# Editing an antibody Fv against sorbitol-6-phosphate 2-dehydrogenase

The target was a portion of sorbitol-6-phosphate 2-dehydrogenase from Enterobacteriaceae. Its site comprised a strand rich in ring-bearing side chains, the adjoining loops and part of a helix.

Target sequence: MMQTWLNLAGKIIIVTGGTSGIGYAIVEELLAQGANVQVVDIHAGEHNHDYQFWPTDISCAQQVNNTVAQIIQHFGRIDGLVNNAGVNFPRLW

Starting design: VH: QVQLVQSGAEVKKPGASVKVSCKASGYKFTRYNINWVRQAPRQGLEWMGMINPKNGDTRYAQKFKDRVTMTRDTSTSTVYMELSSLRSEDTAVYYCARELVKMPFGPIIKYWGQGTLVTVSS VL: DIVMTQTPLSLSVTPGQPASISCRSSESLLSSFGYNDLYWYLHKPGQPPQLLIYLASYRDSGVPDRFSGSGSGTDFTLKISRVEAEDVGVYYCMQSYSTPLTFGGGTKVEIK

Modelled complex:
Amino acid sequence: MMQTWLNLAGKIIIVTGGTSGIGYAIVEELLAQGANVQVVDIHAGEHNHDYQFWPTDISCAQQVNNTVAQIIQHFGRIDGLVNNAGVNFPRLW
Amino acid sequence: QVQLVQSGAEVKKPGASVKVSCKASGYKFTRYNINWVRQAPRQGLEWMGMINPKNGDTRYAQKFKDRVTMTRDTSTSTVYMELSSLRSEDTAVYYCARELVKMPFGPIIKYWGQGTLVTVSS
Amino acid sequence: DIVMTQTPLSLSVTPGQPASISCRSSESLLSSFGYNDLYWYLHKPGQPPQLLIYLASYRDSGVPDRFSGSGSGTDFTLKISRVEAEDVGVYYCMQSYSTPLTFGGGTKVEIK
Repeated sequence: MMQTWLNLAGKIIIVTGGTSGIGYAIVEELLAQGANVQVVDIHAGEHNHDYQFWPTDISCAQQVNNTVAQIIQHFGRIDGLVNNAGVNFPRLW
Repeated sequence: QVQLVQSGAEVKKPGASVKVSCKASGYKFTRYNINWVRQAPRQGLEWMGMINPKNGDTRYAQKFKDRVTMTRDTSTSTVYMELSSLRSEDTAVYYCARELVKMPFGPIIKYWGQGTLVTVSS
Repeated sequence: DIVMTQTPLSLSVTPGQPASISCRSSESLLSSFGYNDLYWYLHKPGQPPQLLIYLASYRDSGVPDRFSGSGSGTDFTLKISRVEAEDVGVYYCMQSYSTPLTFGGGTKVEIK
């Protein structure tokens, strides 16, 4: 059972692989909690698009890392990262 | 399901105004900008402007700036495009259109209304 | 205003053969985010324009994989690997790099 995050309203959350499958289910829950969801995926998907989309080849770890860095630079911070695509982020650990 | 349903065809005389409506459904109306694009007979597509339905802010192409007004009504999820001082060259199909998704750039325009034919004839 | 130039103005294609449409912008469409703000549409009579390709190379959902987009900066290409009867219409490129959004002049594709 996935734990809910307290006080997510307005929090900036990045989700990799968030336009389909389990990734989209995570995005839907974060949106329901009022989070500012930043989705990193290759396609925008077919669902209602209440998140912000960053087109990226999620099979390419370098592209994903570059996109995440751009998101962080754009907002000045992030409040969470859901690594649903399983990309390695050695500089963020 | 995202839908944009526009008002019906209109016939106008030169010098009149026309107001085309575009009713949105299937999504959060205030989240996405609405663009207006027209196509005159035997011509290409021409962007007229856009409106942010949350706050009513608009941006118009310079060509239309003095004659176009875009408004919205959040209680009915409807945007309006009014074009004044009509000329015969304003005869066109007018489309409202919504972006696919929010991005820090763009827009990617994907969802279109069915189009409204406005005919301006003397 | 960014001028979008399409070539050719028309194509007459034997079914099953490839087609290629060129679009050139008067300014670079490569954004500070590293994306080309270039889009391809198919406009059939009596229908609204249909999005095919966004950001130069990404196929929209439901668009057949015989459609592909490529290019960067100022030069872009739409390719149809095997033209089918349902592909008939006028193809437009569009930029959303800056306002006003501008379209190319269109390329009419017909089956001979």

Nothing here was measured; both structures and outcomes were computed predictions. Numbering is sequential along each chain, with binder residues marked VH or VL.

## Step 1: isoleucine in place of VH Met103, tyrosine in place of VH Lys110, threonine in place of VL Pro100

In CDR-H3, Met103 rested on target Phe53 and Pro55, while Lys110, like Pro100 in CDR-L3, had no stable contact. With these edits, the binder was expected to bind about as tightly, so none was kept. Ile103 held only Phe53, Tyr110 grazed target His47, and Thr100 stayed unengaged. New contacts from VL Tyr54 to target Ile42 and Phe53 may have compensated.

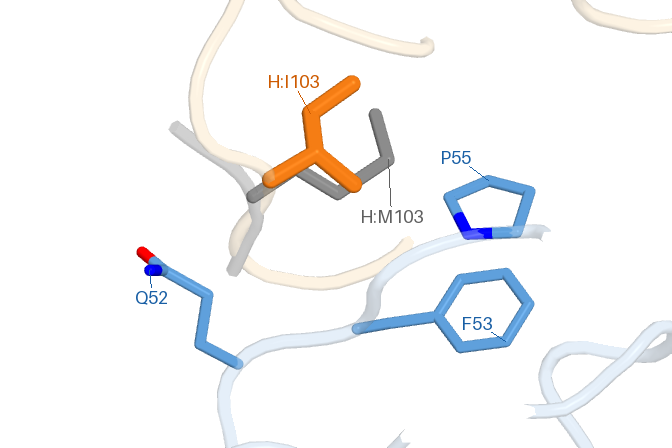
Isoleucine (orange) in place of VH Met103 (gray), with target Gln52, Phe53 and Pro55 (blue). The close-ups each come from a single predicted structure, whose polar contacts are dashed; a bond that most other predictions lack is treated as absent in the text.

## Step 2: serine in place of both VH Tyr32 and VL Tyr35

Tyr32 in CDR-H1 hydrogen-bonded to the backbone of target His49. Tyr35 in CDR-L1 lay against target Pro55 and bonded to its backbone. The predicted effect on binding, judged against the running best, was a reduction, and the pair was dropped. No reliable pose emerged, but serine was probably too short to replace one or both rings.

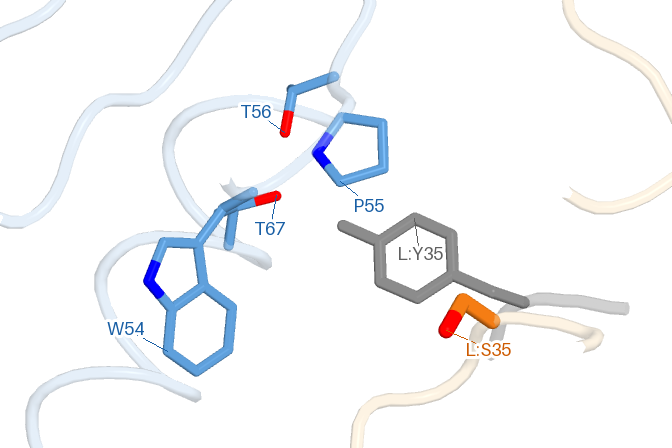
Serine in place of VL Tyr35, near target Trp54, Pro55 and Thr56.

## Step 3: histidine in place of VH Val101

This CDR-H3 valine sat against target Tyr51 and Phe53. The binder bearing histidine was predicted to stick about as well as the running best, so valine stayed. His101 kept those contacts and added a hydrogen bond to the Tyr51 backbone. Losses elsewhere, including VH Phe105 on target Pro55, may have cancelled the gains.

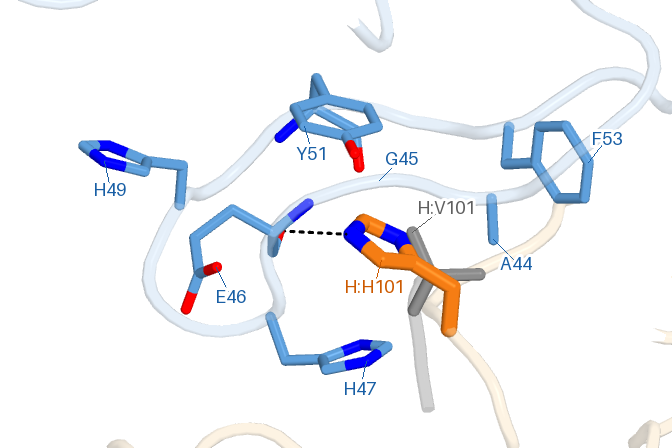
Histidine in place of VH Val101, near target Ala44, Tyr51 and Phe53.

## Step 4: asparagine in place of VH Arg31, histidine in place of VL Tyr35, serine in place of VL Pro100

Arg31 in CDR-H1 formed a salt bridge with target Asp50 and bonded to the Asp50 and Tyr51 backbone. Tyr35 held target Pro55, and Pro100 had no steady partner. The computed affinity exceeded that of the running best, and all three edits were carried forward. Asn31 only brushed Asp50, His35 met Pro55 without the hydrogen bond, and Ser100 remained free. These thinner contacts did not explain the gain.

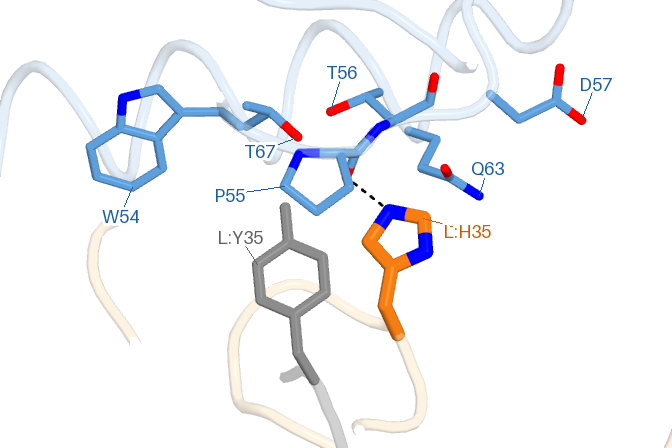
Histidine in place of VL Tyr35, near target Trp54, Pro55 and Thr56.

## Step 5: phenylalanine in place of VH Pro104

Pro104 in CDR-H3 nestled against target Gln52 and Trp54. With phenylalanine in place, the binder was predicted to underperform the running best by a wide margin, so proline stayed. The complex could not be modelled with confidence. Proline restricts the backbone, and it may have held the loop in a shape that fitted the strand.

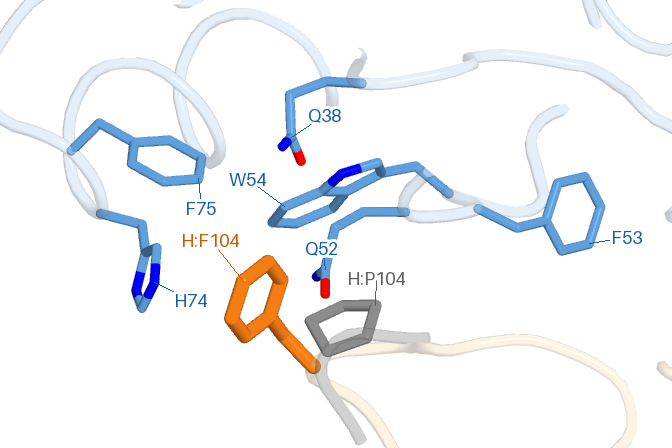
Phenylalanine in place of VH Pro104, near target Gln52, Trp54 and His74.

## Step 6: asparagine in place of VH Arg98, leucine in place of VH Phe105, valine in place of VH Tyr111

Within CDR-H3, Arg98 hydrogen-bonded to target Asn48, Phe105 touched target Pro55, and Tyr111 made no lasting contact. Together, the edits strongly disfavored predicted binding and were discarded. Without a dependable pose, the cause remained open; a lost Asn48 bond and a distorted loop base were both plausible.

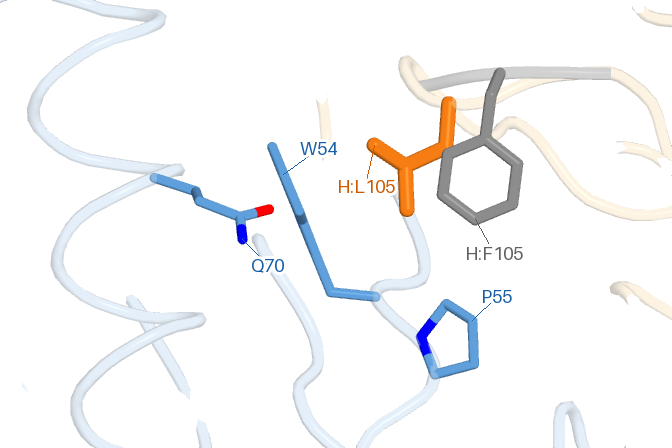
Leucine in place of VH Phe105, near target Trp54, Pro55 and Gln70.

## Step 7: glutamine in place of VH Pro104, valine in place of VH Ile108

Pro104 met target Gln52 and Trp54, whereas Ile108, further along CDR-H3, had no regular target partner. With this pair, the binder was expected to bind far less tightly, and neither edit was kept. Its placement was uncertain, though step 5 made the missing proline the likelier cause.

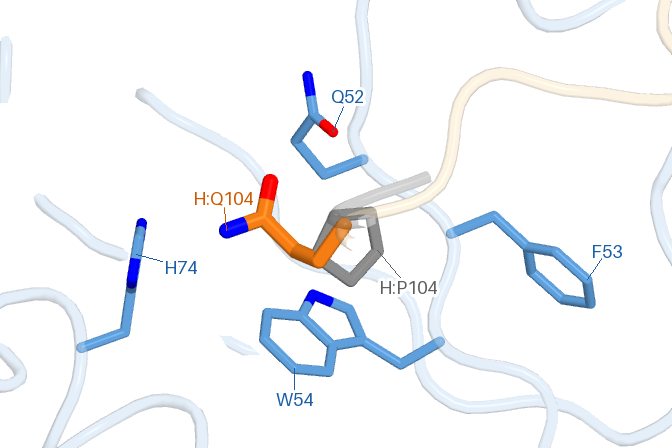
Glutamine in place of VH Pro104, near target Gln52, Phe53 and Trp54.

## Step 8: asparagine in place of VL Ser31, methionine in place of VL Tyr58

Ser31 in CDR-L1 lacked a stable contact, and Tyr58 in CDR-L2 leaned on target Ile42. The modelled effect on binding was an improvement, and both edits joined the running best. Asn31 was likewise unengaged, while Met58 lay against target His43. A flexible side chain may have suited this loop, although neither edit was tested alone.

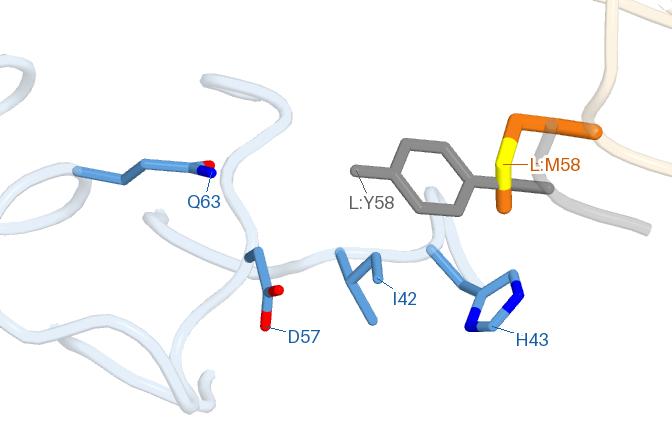
Methionine in place of VL Tyr58, near target Ile42 and His43.

## Step 9: tryptophan in place of VL His35, alanine in place of VL Asp60

His35 by now both touched target Pro55 and bonded to its backbone; Asp60 in CDR-L2 had no steady contact. The binder bearing these edits was predicted to stick better than the running best, and replaced it. Trp35 kept the Pro55 interactions and spread onto target Ile42 and Thr56, plausibly because indole combines a broad surface with a hydrogen-bond donor. Ala60 stayed free, but target Glu46 gained packing from VH Leu100 and a salt bridge from VH Lys110, so either edit could have helped.

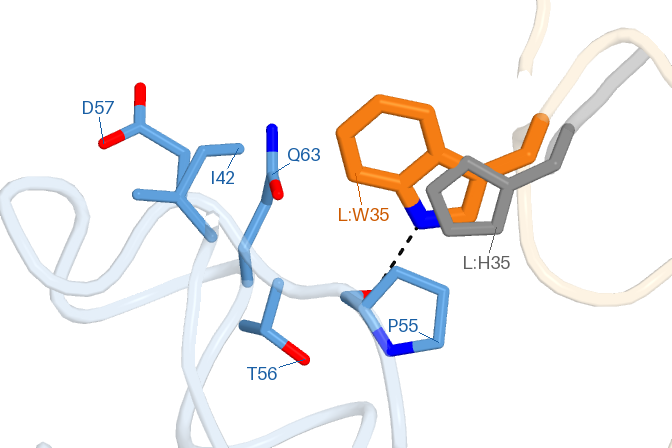
Tryptophan in place of VL His35, near target Ile42, Pro55 and Thr56.

## Step 10: aspartate in place of both VH Pro104 and VL Trp35

Pro104 covered target Gln52 and Trp54, and Trp35 spanned target Ile42, Pro55 and Thr56. The computed affinity trailed far behind that of the running best, and the edits were rejected. No trustworthy pose resulted. Small charged groups are costly to bury and probably suited these largely nonpolar contacts poorly.

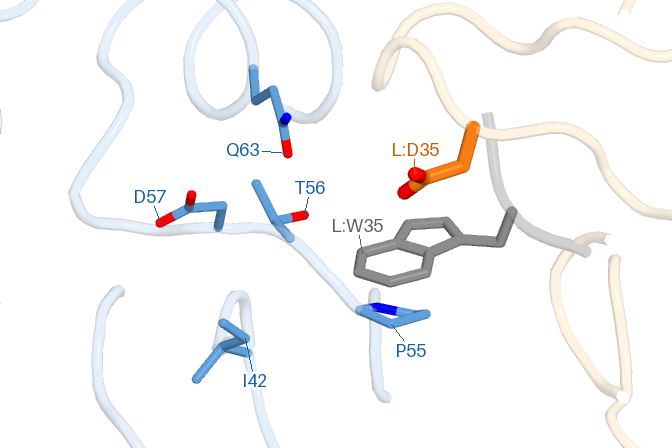
Aspartate in place of VL Trp35, near target Ile42, Pro55 and Thr56.

## Step 11: glycine in place of VH Phe105

The CDR-H3 phenylalanine rested on target Pro55. With glycine in place, the modelled binder appeared to roughly match the running best, which was retained. Gly105 made no stable contact, and VL Trp35 lost target Ile42 and Thr56, while VL Phe33 gained a backbone hydrogen bond to target Gln70. The ring at 105 seemed dispensable.

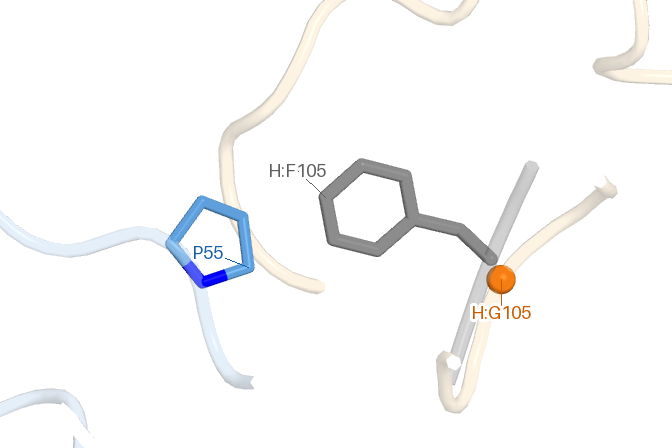
Glycine in place of VH Phe105, near target Pro55.

## Step 12: leucine in place of VH Pro104, asparagine in place of VL Phe33

Pro104 contacted target Gln52 and Trp54, and Phe33 in CDR-L1 lay against target Trp54 and Gln70. These edits disfavored predicted binding and were dropped. Leu104 kept Trp54 but traded Gln52 for target His74. Asn33 touched and hydrogen-bonded to Gln70 but left Trp54, and VH Phe105 lost target Pro55. A looser loop or reduced aromatic packing could have been responsible.

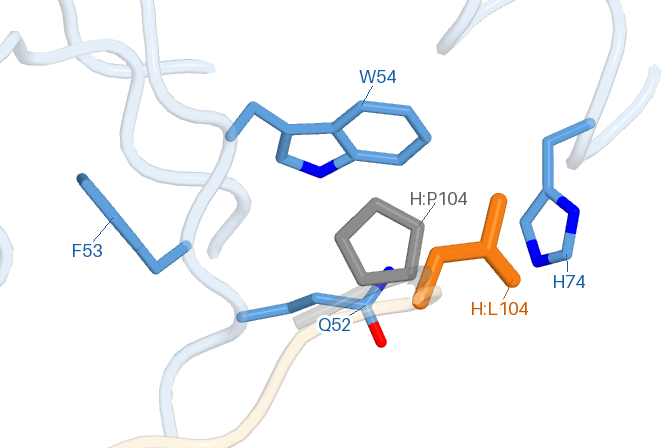
Leucine in place of VH Pro104, near target Gln52, Trp54 and His74.

## Step 13: valine in place of VH Phe105, methionine in place of VH Tyr111, aspartate in place of VL Met58

Phe105 touched target Pro55, Tyr111 skimmed target Glu46 and Asn48, and Met58 now covered target Ile42 and His43. With these edits, the binder was expected to bind less tightly, so none was adopted. Val105 lost its contact, Met111 merely brushed Asn48, and Asp58 hardly reached Ile42 and His43. VL Trp35 gained target Trp54 but left Ile42 and Thr56. Since step 11 tolerated losing Phe105, a charge beside nonpolar Ile42 was a likelier cause.

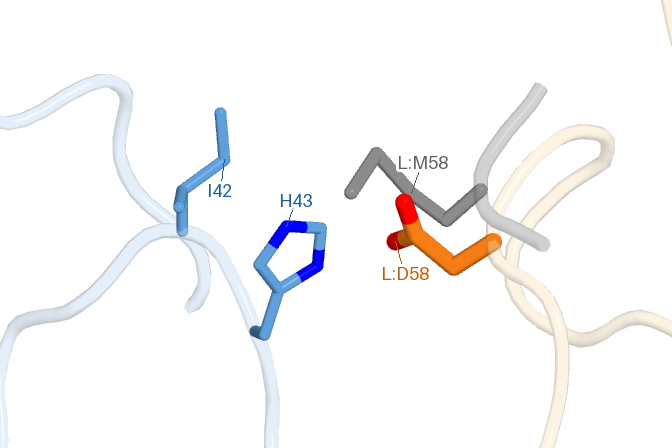
Aspartate in place of VL Met58, near target Ile42 and His43.

## Step 14: alanine in place of VH Val101, phenylalanine in place of VL Met58

Val101 bridged target Tyr51 and Phe53, as Met58 did target Ile42 and His43. The predicted effect on binding was a large reduction, and the running best stood. Ala101 retained only Phe53 and Phe58 only Ile42, which VL Trp35 no longer reached. Thinner packing at either patch could have explained the drop.

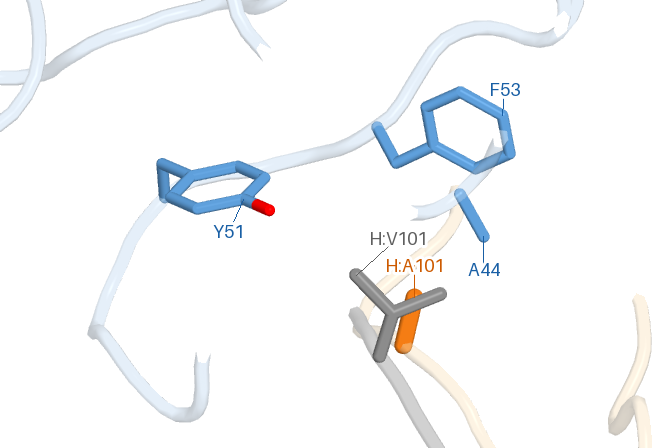
Alanine in place of VH Val101, near target Ala44, Tyr51 and Phe53.

## Step 15: tyrosine in place of VL Leu55

Leu55 in CDR-L2 pressed against target Pro55. The binder bearing tyrosine was predicted to stick far worse than the running best, so leucine stayed. Tyr55 still touched Pro55, leaving the loss unexplained by contacts, though the larger ring may have crowded the interface.

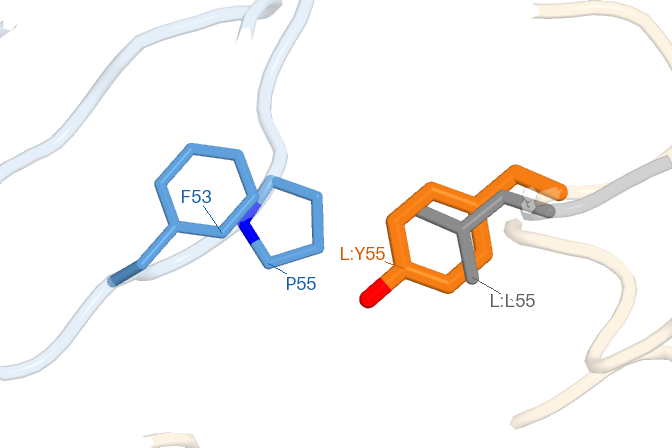
Tyrosine in place of VL Leu55, near target Phe53 and Pro55.

## Step 16: leucine in place of VH Tyr32

This CDR-H1 tyrosine lay on target Asn48 and bonded to the backbone of target His49. The predicted affinity conferred by leucine exceeded that of the running best, and the edit was kept. Leu32 held Asn48 but gave up the hydrogen bond. Meanwhile, VH Asn31 bonded to the Asn48 backbone and VH Lys54 formed a salt bridge with target Asp50, suggesting that the smaller side chain let its neighbors settle closer.

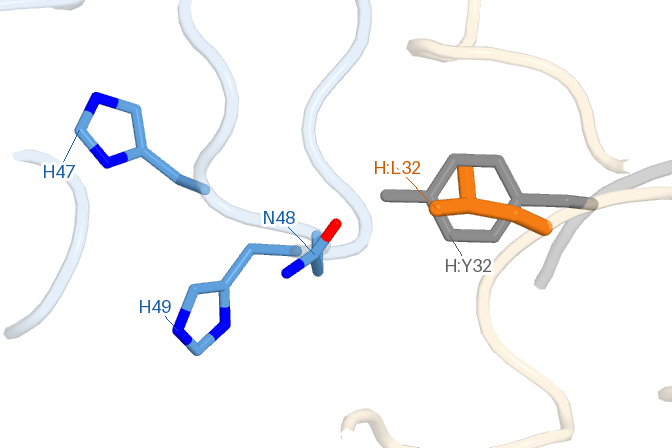
Leucine in place of VH Tyr32, near target His47, Asn48 and His49.

## The overall best design

The best design combined the edits of steps 4, 8, 9 and 16. It was predicted to bind far better than the start, with a confidently modelled interface.

Final design: VH: QVQLVQSGAEVKKPGASVKVSCKASGYKFTNLNINWVRQAPRQGLEWMGMINPKNGDTRYAQKFKDRVTMTRDTSTSTVYMELSSLRSEDTAVYYCARELVKMPFGPIIKYWGQGTLVTVSS VL: DIVMTQTPLSLSVTPGQPASISCRSSESLLNSFGWNDLYWYLHKPGQPPQLLIYLASMRASGVPDRFSGSGSGTDFTLKISRVEAEDVGVYYCMQSYSTSLTFGGGTKVEIK

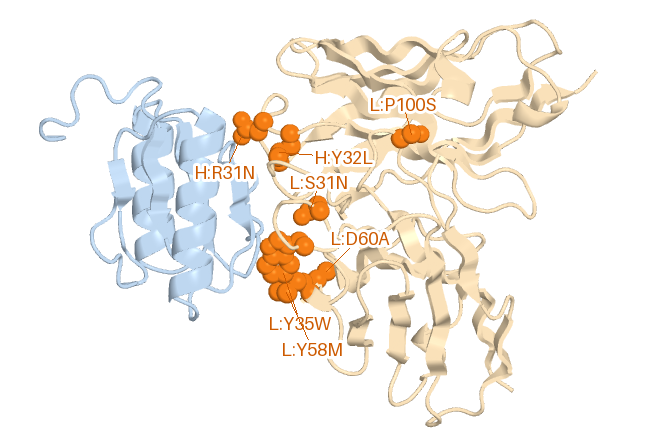
The final complex, with the target pale blue, the binder pale orange and side chains that differ from the start as orange spheres.

## What this target wants from a binder

The predictions favored a CDR-H3 lying along the target strand, with VH Lys102 bonded backbone to backbone with target Phe53. Around it, they favored proline at VH 104 and enough bulk at VH 101 to reach target Tyr51 and Phe53. VH 103 and 105 looked more forgiving.

Around target Pro55 and Ile42, the favored set was a broad aromatic donor at VL 35, leucine at VL 55 and flexible, nonpolar methionine at VL 58, with VL Phe33 covering target Trp54. At the polar loop, leucine was preferred to tyrosine at VH 32, alongside hydrogen bonds from VH Asn31 and Arg98 to target Asn48. VH Lys54 and Lys110 paired with target Asp50 and Glu46, respectively.

The predictions argued most directly against replacing VH Pro104 or putting tyrosine at VL 55. Serine or aspartate at VL 35, aspartate or phenylalanine at VL 58, and alanine at VH 101 also fared poorly, though each was tried only alongside other edits.